# Tuning a minibinder against a DUF3515 protein

The target is a DUF3515 domain-containing protein from Nocardioidaceae, possibly just one domain of it. Its site consists of a β-strand, a nearby helix and the surrounding loops.

Target sequence: MPRRRPVRTNAGAVACLALLTSGCTAGAVDVARTDPGDDAAACERLVDALPQTLADLERRDVDDAAATTAAAWGDPPIVLRCGVGEPASFDALSSCQITNGVAWYIPDEQITGRAVDITMTTIGREPGVEVRIPADYFPPAATMVGLAAPLTEHTEKVERCG

Starting minibinder, 87 residues: MIDGKLVKSIKNWDLYLLPTKDPDKDLYAGVAQDKEDKDRLFVLSGDPDNDKNVYVDEISPDDIDSAKDPKGMTEEEVIKFFEAFFG

All structures and binding outcomes here come from computational prediction rather than measurement.

At the start, binder strand 5 pairs with the target backbone from C96 to N100, while F85 on binder helix 2 rests against target Q97 and M144. Each mutant is made from, and compared with, the parent sequence, meaning the best design so far. Residues belong to the binder unless I label them as the target's.

## Strand 5 and its surroundings

Incorporating Y55N and E83D is predicted to boost affinity. Y55 on strand 5 lies against target I98, which the smaller asparagine only grazes. Meanwhile, V54 and V56 settle against target Q97, and D49 meets target R160. Position 83 on helix 2 stays marginal, so the benefit may come from a better-seated strand. Both mutations enter the parent sequence.

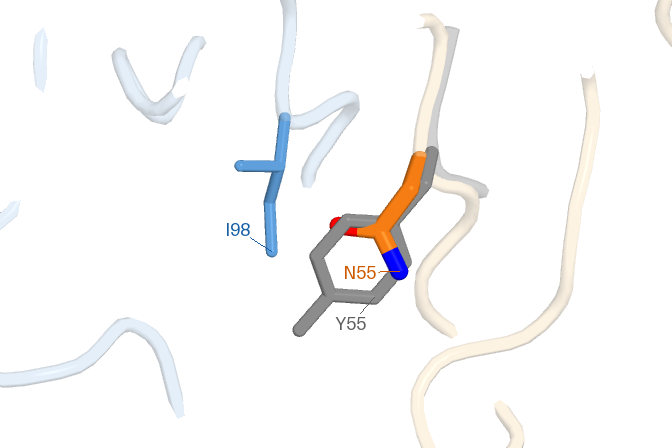
Y55N beside target I98, with the old side chain gray, the new one orange and the target blue. Dashes in these pictures mark polar contacts in a single prediction; the discussion ignores those that don't recur across predictions.

The modelled affinity conferred by V54A and D83E trails that of the parent sequence. Alanine keeps the backbone hydrogen bonds to target C96 and I98 but loses valine's contact with target Q97. Farther along, V56 and E58 lose their backbone bonds to target N100. Alanine is a poorer strand former, which could loosen the pairing, although the reversion at 83 may also contribute.

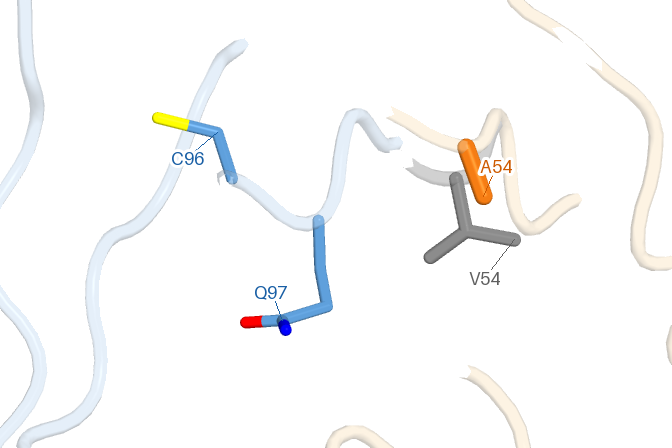
V54A with target C96 and Q97.

I'd call D47S with D83E a predicted loser for binding. Loop residue D47 skims target I98 and R160, whereas neither S47 nor E83 holds a lasting contact. Removing a negative charge near an arginine plausibly costs some attraction, but D83E again prevents a clean attribution.

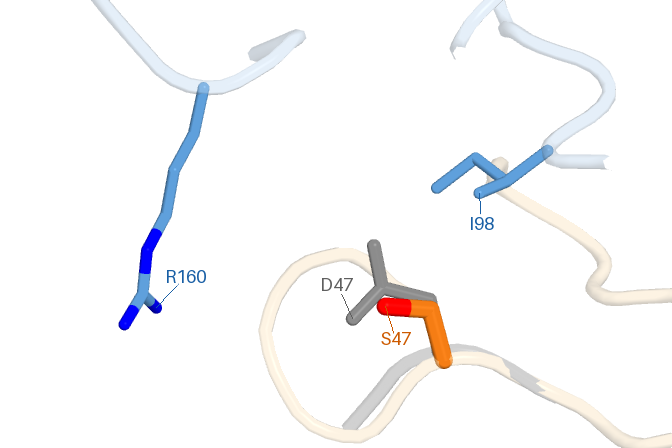
D47S with target I98 and R160.

With D57I and F85L, computed binding comes out weaker than for the parent sequence. On strand 5, D57 lightly touches target I98, N100 and G101, and isoleucine retains only the touch on N100. L85 preserves phenylalanine's packing against target Q97 and M144 and its backbone bond to target A141. These modest differences don't clearly explain the loss.

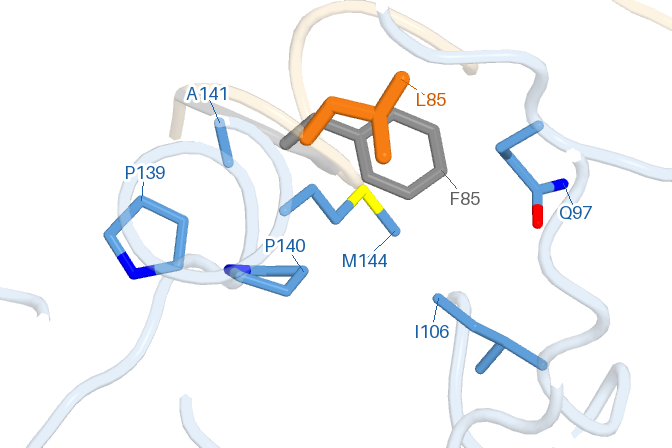
F85L among target Q97, P140, A141 and M144.

Predicted binding after K52L and E58H: reduced, tentatively. Like lysine, L52 lies against target L93 and S95, and it adds a backbone bond to the latter. H58 keeps the backbone bond to target N100. However, V56 trades its bond with target N100 for one with T99, and F85 loses its bond to target A141, which may outweigh the gain.

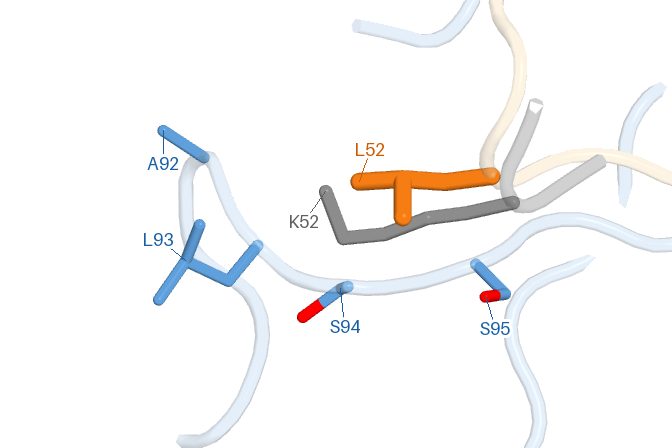
K52L beside target A92, L93, S94 and S95.

Incorporating G4A, V56L and F85L is expected to leave affinity about the same, so the parent sequence stands. Loop position 4 makes no lasting contact. L56 keeps the strand pairing while its side chain moves from target Q97 to T99, and L85 again preserves the main contacts. Leucine seems tolerable at 85 in this combination, though opposing effects could be cancelling.

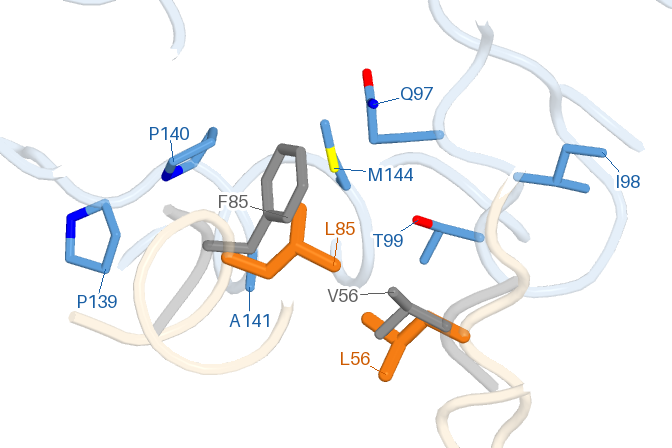
F85L and V56L near target Q97, T99, A141 and M144.

The predicted affinity conferred by P23D, V56L and P70E far exceeds that of the parent sequence. L56 again moves from target Q97 to T99, and K52 gains target S94. Neither loop position engages the target, before or after. Replacing the prolines might relax the binder's backbone, and it adds negative charge, but the contacts don't explain so large a gain. All three mutations carry forward.

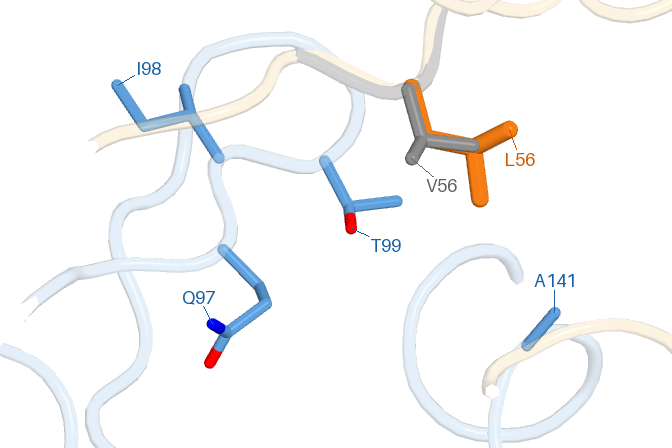
V56L with target Q97, I98, T99 and A141.

## Strand 4 and the edge of the interface

I'd call L44I with S60T a predicted winner for binding. Position 44 on strand 4 and position 60 in a loop stay off the target, and the only contact change is V54 leaving target Q97. Both new side chains are β-branched and might steady the sheet, but that is a guess. The parent sequence takes both.

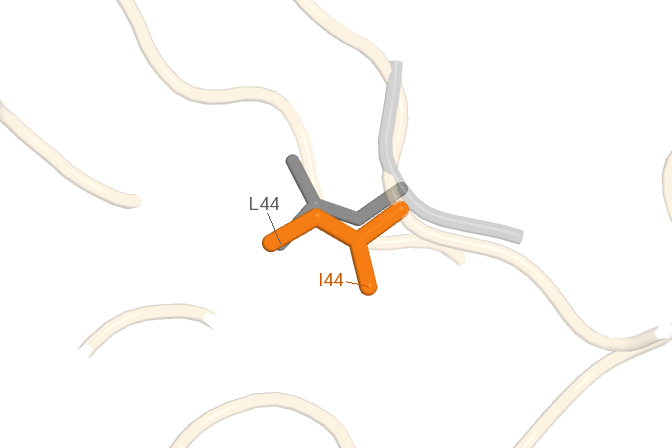
L44I, with no target residue close enough to draw.

## Helix 2 and the adjoining strand contacts

With F81L and F86I, modelled binding comes out far weaker than for the parent sequence. F81 lies against target Q97 and I111, and leucine reaches neither. I86 presses on target F138 and P139, where F86 only brushed P139 and A141. The whole binder shifts, losing contacts with target C96, R160 and C161. Changing both rings apparently reseats the helix at the expense of the other end of the site.

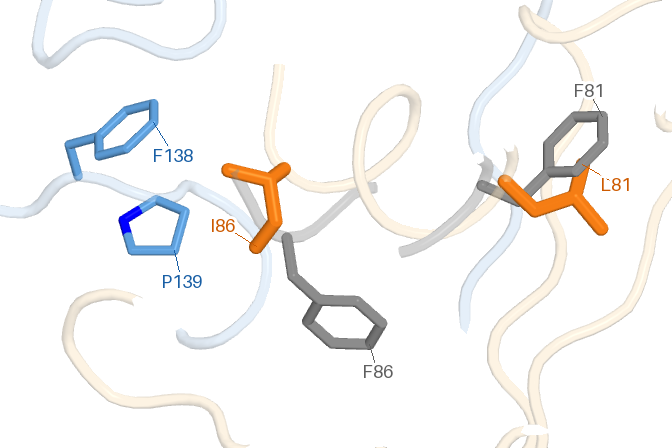
F86I and F81L with target F138 and P139, the old binder overlaid on the new pose.

Predicted binding after N55M and F85R: tentatively reduced. Methionine makes fuller contact with target I98 than asparagine does. Arginine hydrogen-bonds to target Q97 and reaches I111, but gives up phenylalanine's contacts with target P140, A141 and M144. I suspect a charged group suits this largely nonpolar patch poorly.

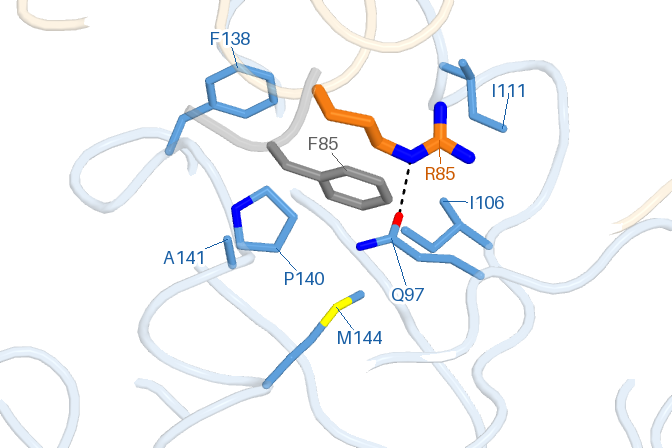
F85R among target Q97, I111, P140, A141 and M144.

Incorporating D47N, V54I and A84I is predicted to reduce affinity sharply. Each keeps its partners: N47 skims target I98, I54 pairs with target C96 and I98, and I84 meets target I111. Elsewhere, K52 loses target S94 and F85 loses its bond to target A141. Added bulk or the missing charge could be responsible, but the contacts hardly account for the size of the drop.

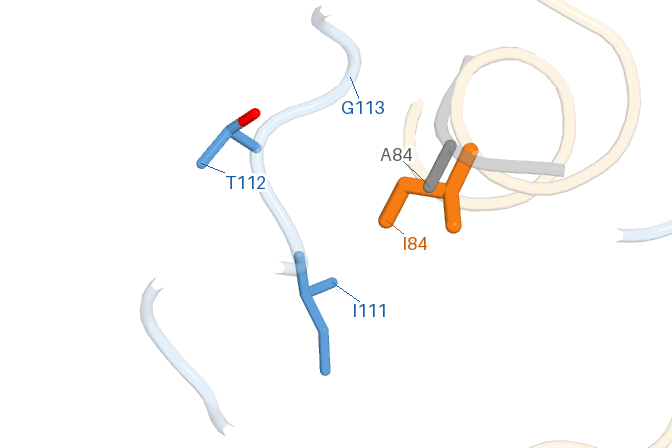
A84I beside target I111, T112 and G113.

The computed affinity conferred by N53Y and A84W falls short of the parent sequence's. Where alanine meets only target I111, tryptophan spreads across much of the patch, including target Q97, P140 and M144, and F85 loses target Q97. On strand 5, tyrosine gains a bond to target G162 but drops asparagine's bond to the target C96 backbone. Tryptophan may be competing with F85, or the lost bond may matter more than the added surface.

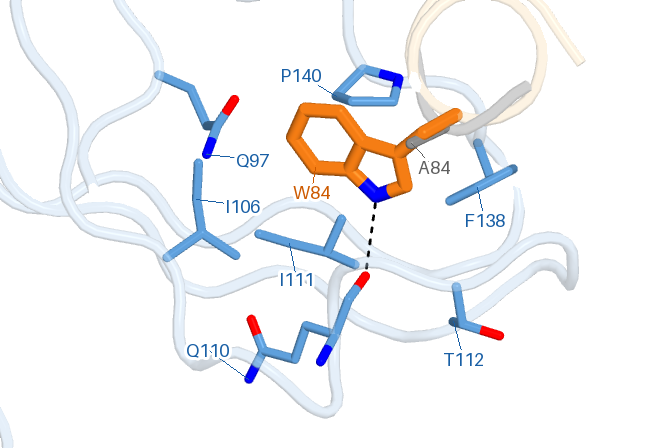
A84W among target Q97, I106, I111, F138 and P140.

I'd call E58L with F85L a heavy loser for predicted binding. L58 keeps its backbone bond to target N100 and adds contact with target V145. This time, though, L85 only grazes the patch, losing phenylalanine's firm packing and its bond to target A141. Leucine's fit here appears to depend on the surrounding sequence.

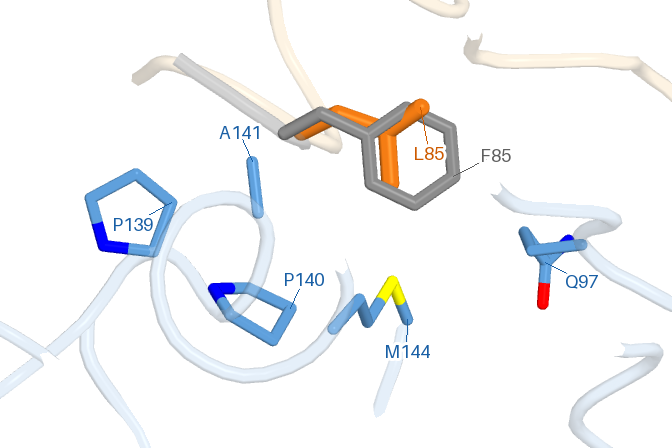
F85L with target Q97, P139, P140, A141 and M144.

With D65E, V78I and F81K, predicted binding comes out stronger than for the parent sequence. Positions 65 on helix 1 and 78 on helix 2 remain off the target. Lysine replaces the ring's packing against target Q97 and I111 with a hydrogen bond to Q97, whose amide is a natural partner for it. F85 picks up target I111, and E58 adds a bond to target N100, although L56 loses its hold on target T99 and N100. The new polar contacts may explain the gain, and all three mutations are kept.

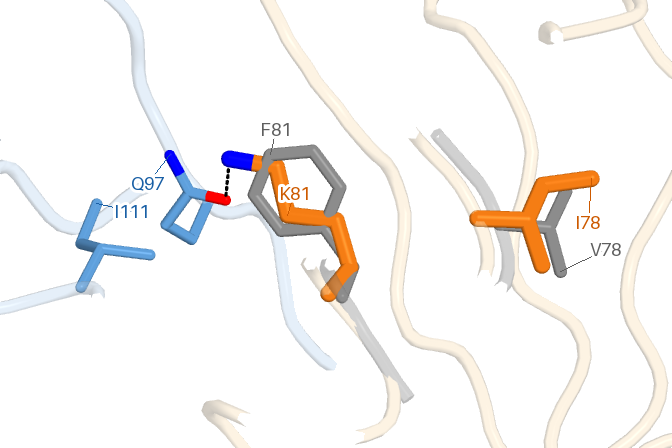
F81K and V78I with target Q97 and I111.

Modelled binding after D47E, K52E and V54I: greatly reduced, tentatively. E47 sits more firmly on target I98 and I54 keeps its backbone pairing, but E52 loses target L93 and S94, retaining only S95. D49 and N50 also let go of target R160 and C161. Another acid in an already acidic loop could distort it, though no single mutation can be blamed.

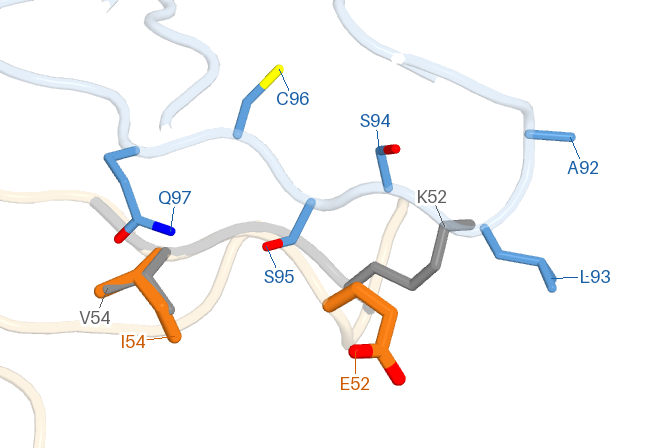
V54I and K52E along target A92 through Q97.

## The whole interface

The best design carries P23D, L44I, Y55N, V56L, S60T, D65E, P70E, V78I, F81K and E83D. It is predicted to bind far better than the start, with a confidently modelled interface.

Final sequence: MIDGKLVKSIKNWDLYLLPTKDDDKDLYAGVAQDKEDKDRLFVISGDPDNDKNVNLDEITPDDIESAKDEKGMTEEEIIKKFDAFFG

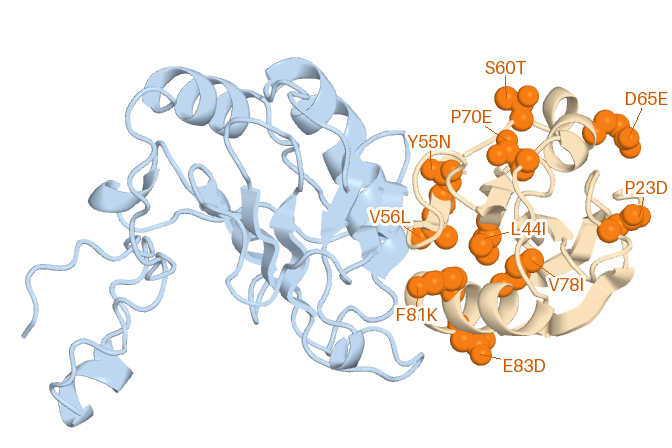
The final complex, with the target pale blue, the binder pale orange and side chains that differ from the start as orange spheres.

The predictions favor a binder strand paired along target C96 to N100, with hydrogen-bonding asparagine at 53, valine at 54, a small polar residue at 55, leucine at 56 and glutamate at 58. The preceding loop does best with D47 retained, D49 and N50 reaching target R160 and C161, and K52 lying along target L93 to S95. On helix 2, they favor a hydrogen-bond donor at 81 for target Q97, a small residue at 84, and phenylalanines at 85 and 86 against the nonpolar patch around target A141.

Because the mutations come in groups, the warnings are provisional: avoid resizing V54, replacing D47 or K52, adding bulk at 84, or putting a charge at 85. Extra hydrophobic contact is not reliably rewarded, particularly when existing hydrogen bonds are lost along the way.